The target is the DNA-binding transcriptional regulator YhcF (GntR family) from Arcanobacterium phocae.

Target sequence: MESEPHIIVIDNSQNALPPYKQIRSQVASMIVAGHLSSGHVLPTIRDLARDLRLAPGTITRAYKELEAEGLVVMAGRRGTMVAETIPENIRVPDEIDQKARDIIEVAKELDFPIERLAAHLRLLARQT

Starting minibinder sequence: GEEVRRLARELGIEVPEDILSYFDEEERRRLLRLLRELRRAAERGDRREAVRLALEIARYLARVVQRRARRSGTFTMRYGNLTFAFLPSRAASQ

Structure prediction before any mutation:
């Protein structure tokens, strides 16, 4: 099965989150969803900072926070790699993943916007 | 070639200078169609659709490069306040 390319999107507008948070959250999401597999090597701090036109310390911060969450290992000369095991408290259980896929399929059949589905889930969670 | 570069410049899209070297003629035509769609959205002021199309273009660029790259490092596309960065599978050694 062919997967989507691994792309980070940085919003540089004045009201956007700091770049390190945007990088951290997107890389974390890719790892948790299984799009970046165990042992996948992330770009070097130097290369990513150059490409994004950000200070290297910004990338370092994002990578260190991912490591603190157990999602990556900063391995010196071997670079930064996705951890071999994902911490259980942030894994998506298979049953949750499957039901989420099912409800997205229903939403597509009904032409129901995904953004509204997400908002509805948050609402229901608060009511219980 | 030239029409893709011209339209990208008109739209304020920044890509690596040699990105088109990875594209065959059919792929360049598809890229041109996507760029024209983005131009139409931008002309209407439809920011949400323009961002969606910019992401679609970035994904398309990444797919073509991923298929053909043996030595590619990271690359970026820029559009407005957005930067799209492709993540390679392994960091380059010295």
């Amino acid at each position: 099965m062919e997967s989507e390319p691994h792309i980070i999107v940085i919003d540089n507008s004045q009201n956007a989150l700091p770049p390190y948070k945007q990088i951290r959250s997107q890389v974390a999401s890719m790892i948790v969803a299984g799009h970046l597999s165990s042992g996948h090597v992330l770009p070097t701090i130097r290369d990513l900072a150059r490409d994004l036109r950000l200070a290297p310390g910004t990338i370092t911060r994002a990578y260190k926070e991912l490591e603190a969450e157990g999602l990556v290992v900063m391995a010196g000369r071997r670079g930064t790699m996705v951890a071999e095991t994902i911490p259980e408290n942030i894994r998506v259980p298979d049953e949750i993943d499957q039901k989420a896929r099912d409800i997205i399929e229903v939403a597509k059949e009904l032409d129901f916007p995904i953004e509204r589905l997400a908002a509805h889930l948050r609402l229901l969670a608060r009511q219980t | 070639g030239e029409e893709v570069r011209r339209l990208a410049r008109e739209l304020g899209i920044e890509v690596p200078e040699d990105i088109l070297s990875y594209f065959d003629e059919e792929e360049r035509r598809r890229l041109l169609r996507l760029l024209r769609e983005l131009r139409r959205a931008a002309e209407r002021g439809d920011r949400r659709e323009a961002v969606r199309l910019a992401l679609e273009i970035a994904r398309y660029l990444a797919r073509v490069v991923q298929r053909r790259a043996r030595r590619s490092g990271t690359f970026t596309m820029r559009y407005g306040n957005l930067t799209f960065a492709f993540l390679p599978s392994r960091a380059a050694s010295q």

All structures and binding outcomes described here are computed predictions, not measurements.

## Trial 1

R48M + R63K + L82I comes out behind the starting design in the prediction. On binder helix 4, Arg63 forms a salt bridge with target Glu4 and rests against Pro5, whereas lysine only grazes them. On binder strand 2, Ile82 loses leucine's packing against target Asp11. Either loss may matter, while binder position 48 has no steady contact before or after.

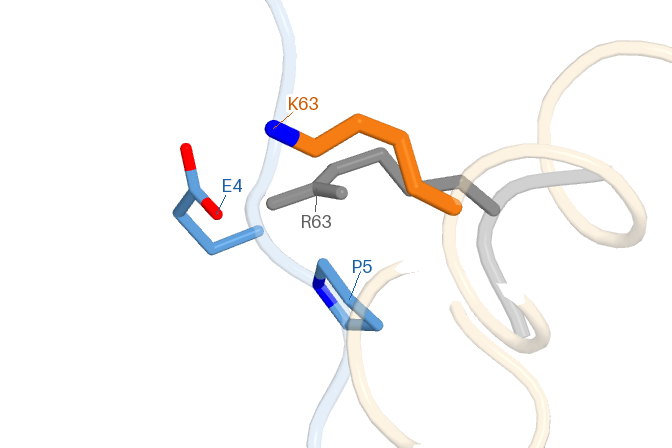
R63K near target Glu4 and Pro5, with the old side chain gray, the new one orange and target residues blue. Each close-up shows one of several predicted models, with close polar atoms joined by dashes; the text counts only contacts that most of the models share.

## Trial 2

E14G + R59E + F86L is level with the parent sequence by the score and is not kept. The binder gives up salt bridges to target Arg53 and Glu4, and its Glu59 puts like charge beside the latter, suggesting that these pairings are dispensable. Binder Leu86 preserves the packing against target Pro5.

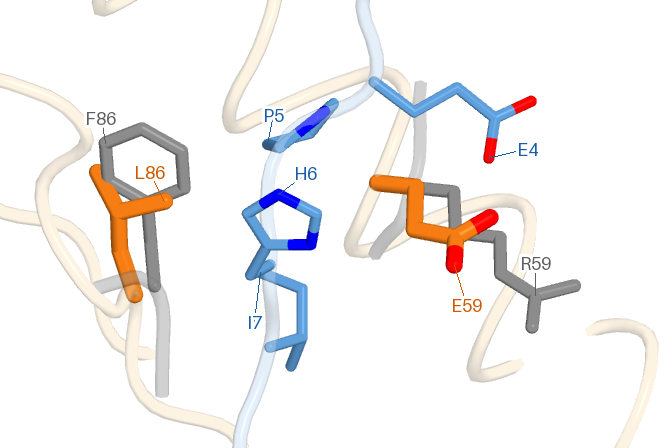
R59E and F86L beside target Glu4, Pro5, His6 and Ile7.

## Trial 3

T83V + A85Q + A91H is predicted to stabilize the complex and becomes the parent sequence. Binder positions 83 and 85 keep their backbone hydrogen bonds to target Ile10 and Ile8. Where Ala85 packs only against target Leu52, the longer glutamine also reaches Ile8 and Leu48. Fuller coverage of this hydrophobic patch plausibly helps, although no change is tested alone. Binder Val83 loses threonine's contact with target Leu52, and binder His91 remains peripheral.

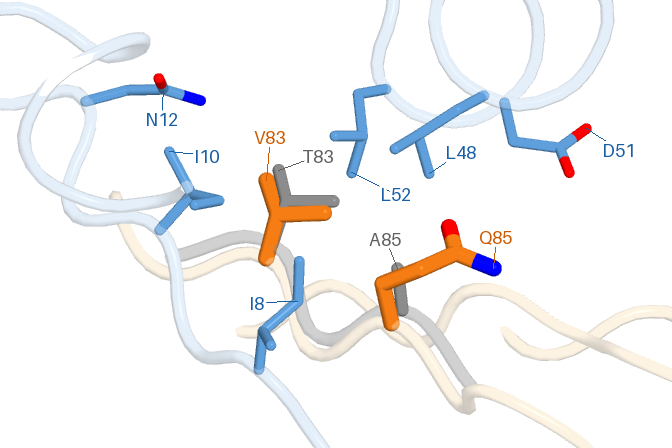
A85Q and T83V with target Ile8, Ile10, Leu48 and Leu52.

## Trial 4

R48E + Q66E is computed to be neutral, and the parent sequence stays. Binder position 48 has no steady contact with either charge. Glu66 loses glutamine's packing against target Pro5, apparently at little cost.

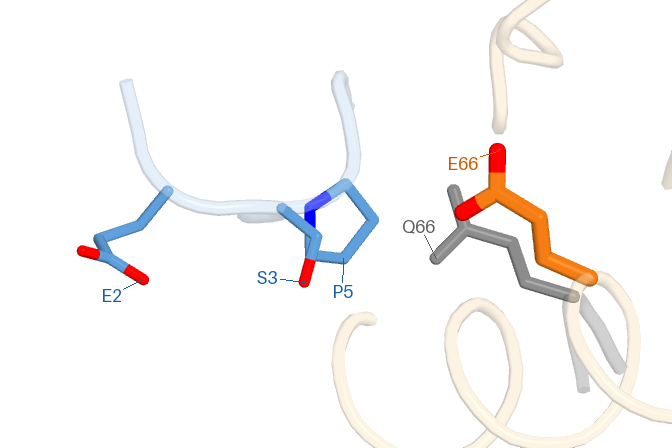
Q66E near target Glu2, Ser3 and Pro5.

## Trial 5

R78K + F86I + L87H is predicted to destabilize the complex greatly, and the binder shifts on the target. On binder strand 1, Lys78 loses arginine's hydrogen bond to the target Asp51 backbone and its packing against Arg53, yet stays near that positive charge. Binder Ile86 trades target Pro5 for Ile7, and binder His87 loses leucine's contact with target Pro43. Any of these could contribute.

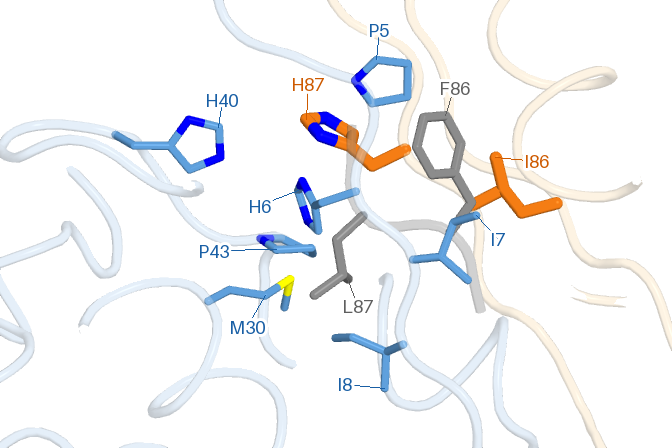
L87H and F86I among target Pro5, His6, Ile7 and Pro43.

## Trial 6

Q66E + N81G + Q85I is inferior to the parent sequence by the score. Backbone pairing survives, but binder Gly81 has no side chain to lay against target Ser13, and the branched binder Ile85 contacts target Ile10 instead of Leu48. Since Q66E is tolerated in trial 4, the other two changes are likelier causes.

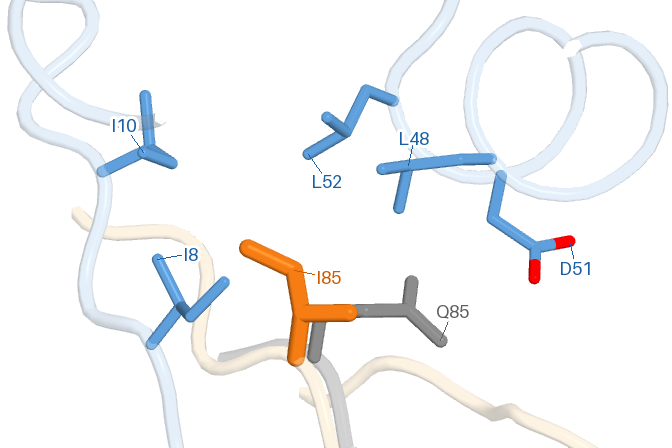
Q85I with target Ile8, Ile10, Leu48 and Leu52.

## Trial 7

L82V + Q85L + S89L is computed to be unfavorable. Binder Val82 only brushes target Val9 and Asp11, where leucine packs, and binder Leu85 loses side-chain contact with target Ile8. New packing of binder Leu89 against target His6 and His40 does not appear to offset the looser strand.

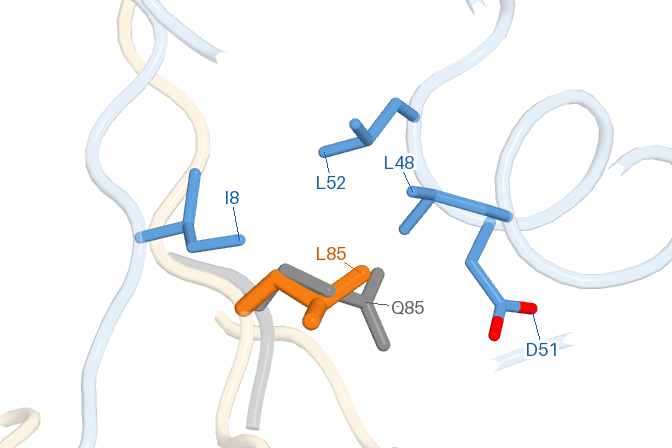
Q85L beside target Ile8, Leu48, Asp51 and Leu52.

## Trial 8

With P88I + S89D, the design comes out far behind in the prediction. Neither binder loop position has a firm contact before or after, but neighboring Phe86 and Leu87 lose their packing against target Pro5, His6 and Pro43. Proline restricts the backbone and may hold these neighbors in place, though the added aspartate could also contribute.

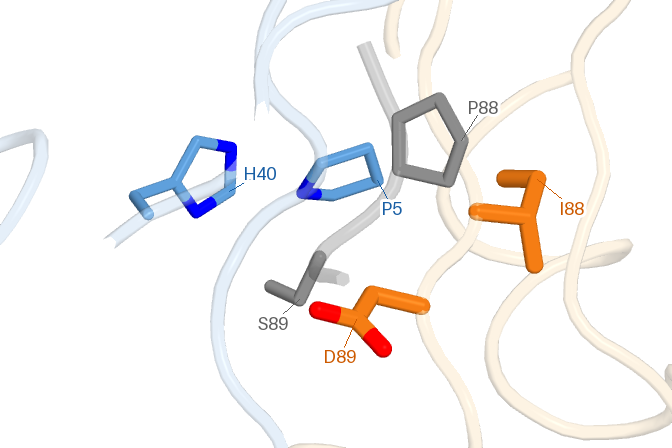
S89D and P88I near target Pro5 and His40.

## Trial 9

R63K + R90E leaves the predicted stability about the same and is not carried forward. Here binder Lys63 retains the contacts with target Glu4 and Pro5, so lysine need not break them. Binder Glu90 loses arginine's backbone hydrogen bond and packing with target Val41, without evident penalty.

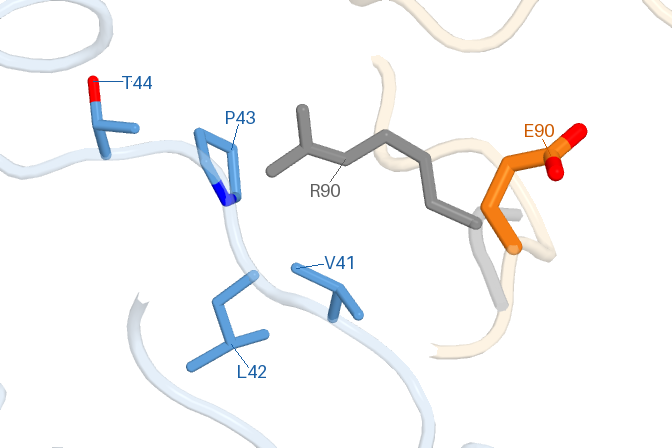
R90E near target Val41, Leu42, Pro43 and Thr44.

## Trial 10

A62L + R90I is predicted to destabilize the complex. Binder Leu62 still contacts target Pro5, but binder Arg63 and Phe86 no longer pack there, suggesting that the larger side chain crowds them out. Binder Ile90 loses contact with target Val41, though a similar loss is tolerated in trial 9.

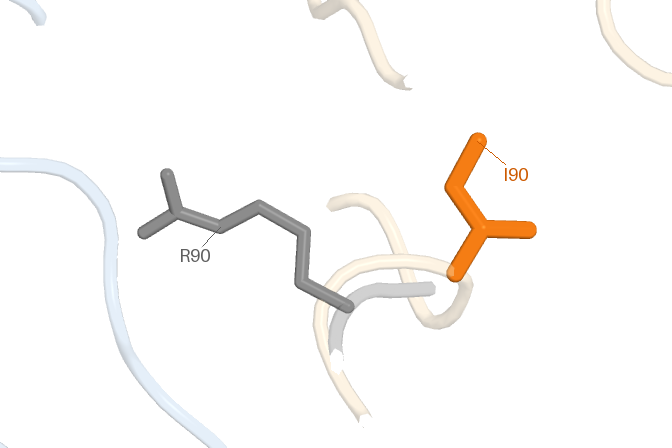
R90I, with the old binder laid onto the new pose and no target residue close enough to draw.

## Trial 11

E14M + R48H + F84Y comes out even with the parent sequence, which is retained. Binder Tyr84 lies against target Ile7 and Val9 as phenylalanine does. The salt bridge from binder Glu14 to target Arg53 again seems expendable, and binder His48 only skims target Pro113.

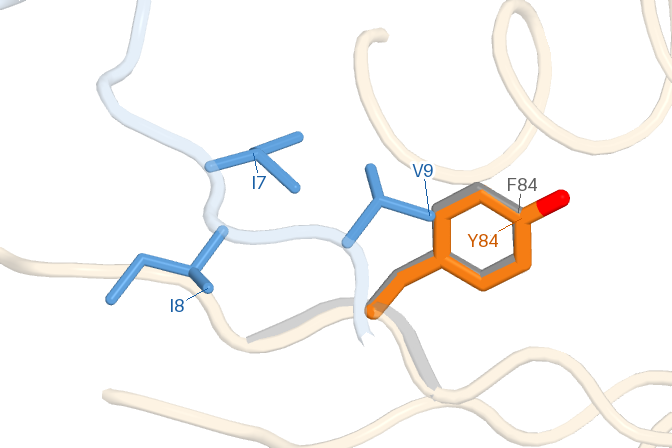
F84Y against target Ile7, Ile8 and Val9.

## Trial 12

S89L + R90A is computed to be neutral and is not adopted. Binder Leu89 adds packing against target His6 and His40, while binder Ala90 keeps the backbone bond to target Val41 but loses the side-chain contact. The effects may cancel, or both may be small.

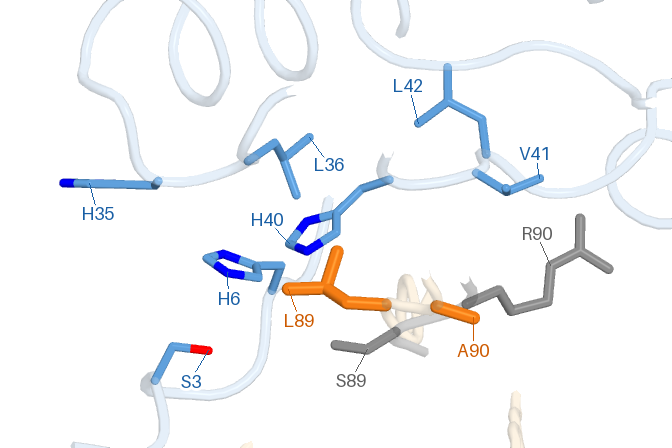
R90A and S89L with target His6, His40 and Val41.

## Trial 13

R78L + L82F + F84Y is far inferior by the score. Binder Leu78 removes the like charge beside target Arg53, but cannot donate arginine's hydrogen bond to the target Asp51 backbone. Binder Phe82 keeps contact with target Asp11 and loses Val9. As F84Y is tolerated in trial 11, these two changes are the more probable causes.

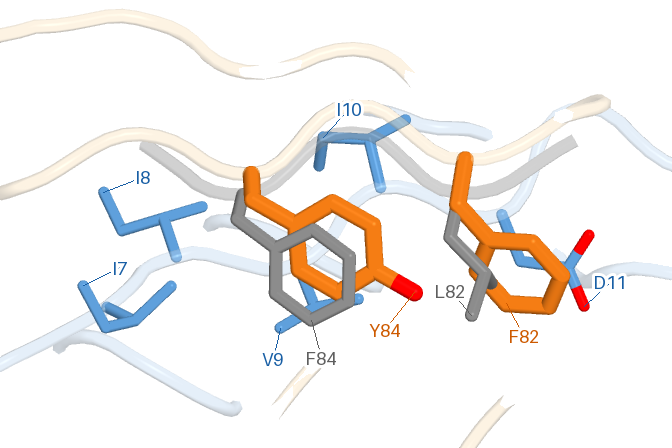
F84Y and L82F along target Ile7, Val9 and Asp11.

## Trial 14

R59N + F84W + L87F is computed to be strongly unfavorable. Binder Asn59 largely withdraws from target Ile7, while binder Trp84 keeps the packing against target Ile7 and Val9. Binder Phe87 even adds contacts with target Ile8, Val27 and Leu42. The contacts alone do not explain so large a decline.

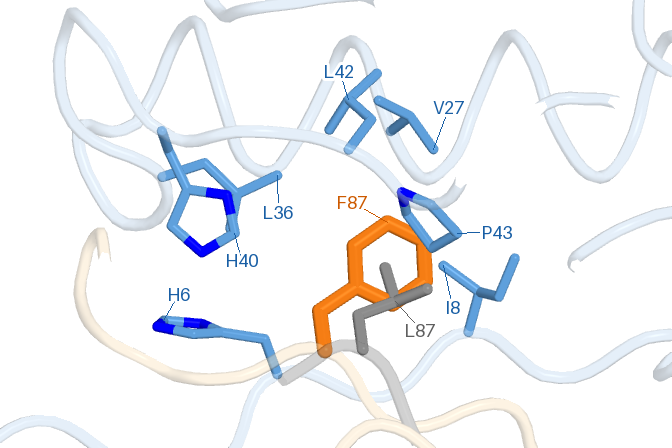
L87F among target His6, Ile8, Val27, Leu42 and Pro43.

## Trial 15

A58N + R78H + F86Y falls far behind the parent sequence in the prediction. Binder Asn58 gains contact with target Ile7 and binder Tyr86 stays on target Pro5, both bringing polar groups to nonpolar surfaces. Binder His78 packs against target Arg53 but lacks the bond to the Asp51 backbone. Lysine and leucine share that loss and a large decline, which suggests the arginine matters, although it is never changed alone.

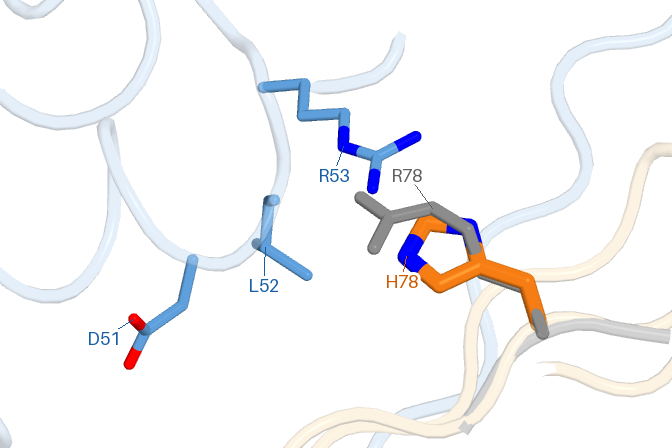
R78H beside target Asp51, Leu52 and Arg53.

## Trial 16

T76A + L82N comes out ahead in the prediction and becomes the parent sequence. Binder Ala76 packs against target Asp51, which threonine only grazes, and binder Thr74 and the Phe75 backbone gain hydrogen bonds to the same residue. The smaller side chain may allow a closer approach. Binder Asn82 keeps contact with target Val9 and takes a hydrophobic group away from the charged Asp11, so either change could be responsible. Binder Arg67 also gains a salt bridge with target Glu2.

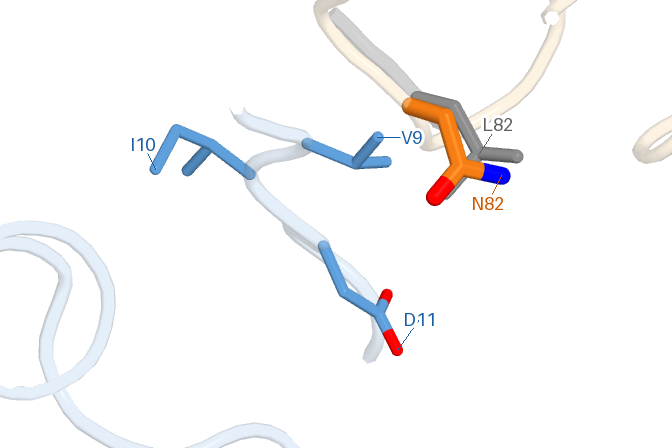
L82N with target Val9, Ile10 and Asp11.

## Trial 17

P88F + A92L is predicted to destabilize the complex severely. The backbone hydrogen bond from binder Pro88 to target His40 disappears. Binder Leu92 loses both alanine's backbone bond to target Gly39 and its packing against target Met81. The bulkier residues probably keep the binder's tail from lying along the target, and salt bridges to target Glu2 and Asp111 are lost as well.

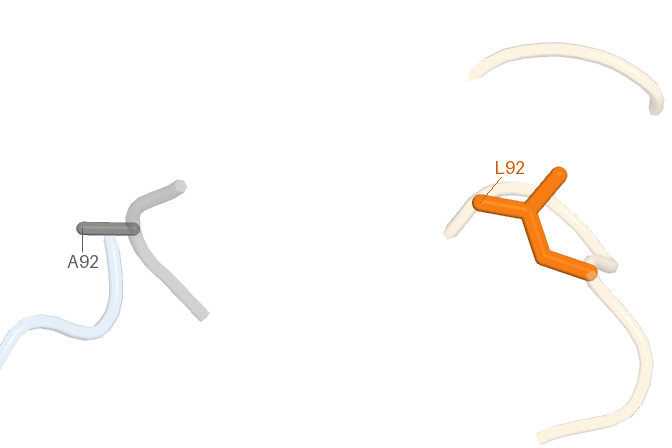
A92L, with the old binder superimposed on the new pose and no target residue near enough to show.

## Final design and target preferences

The best design by prediction comes from trial 16 and carries T76A + L82N + T83V + A85Q + A91H.

Final sequence: GEEVRRLARELGIEVPEDILSYFDEEERRRLLRLLRELRRAAERGDRREAVRLALEIARYLARVVQRRARRSGTFAMRYGNNVFQFLPSRHASQ

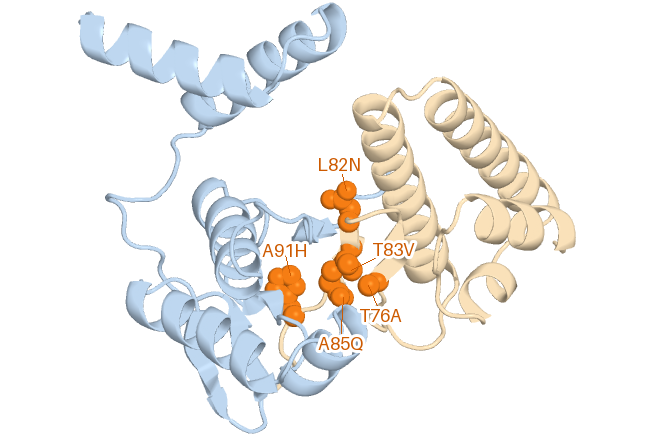
The final complex, with the target pale blue, the binder pale orange and side chains that differ from the start as orange spheres.

The predictions favor a binder that pairs with the target strand, with backbone hydrogen bonds from binder positions 81, 83, 85 and 87 to target Asn12, Ile10, Ile8 and His6. Side-chain preferences are inferred from combined changes. Glutamine suits binder position 85, spanning target Ile8, Leu48 and Leu52 and, in the final design, hydrogen bonding to Asp51. Binder Arg78 and a small residue at 76 also engage target Asp51, while asparagine fits binder position 82.

Binder Phe84, Phe86 and Leu87 supply nonpolar cover for target Val9, Ile7, Pro5 and Pro43, with tyrosine tolerated at 84 and leucine at 86. The predictions also favor keeping binder Ala62 small beside target Pro5, and retaining Pro88 and Ala92 in the binder's tail.

They disfavor designs that replace binder Arg78, Leu87 or Pro88, put isoleucine, valine or phenylalanine at 82, or exchange Gln85 for isoleucine or leucine. Charges at binder positions 14, 59 and 90 appear to matter less, and extra hydrophobic contact does not by itself ensure better predicted binding.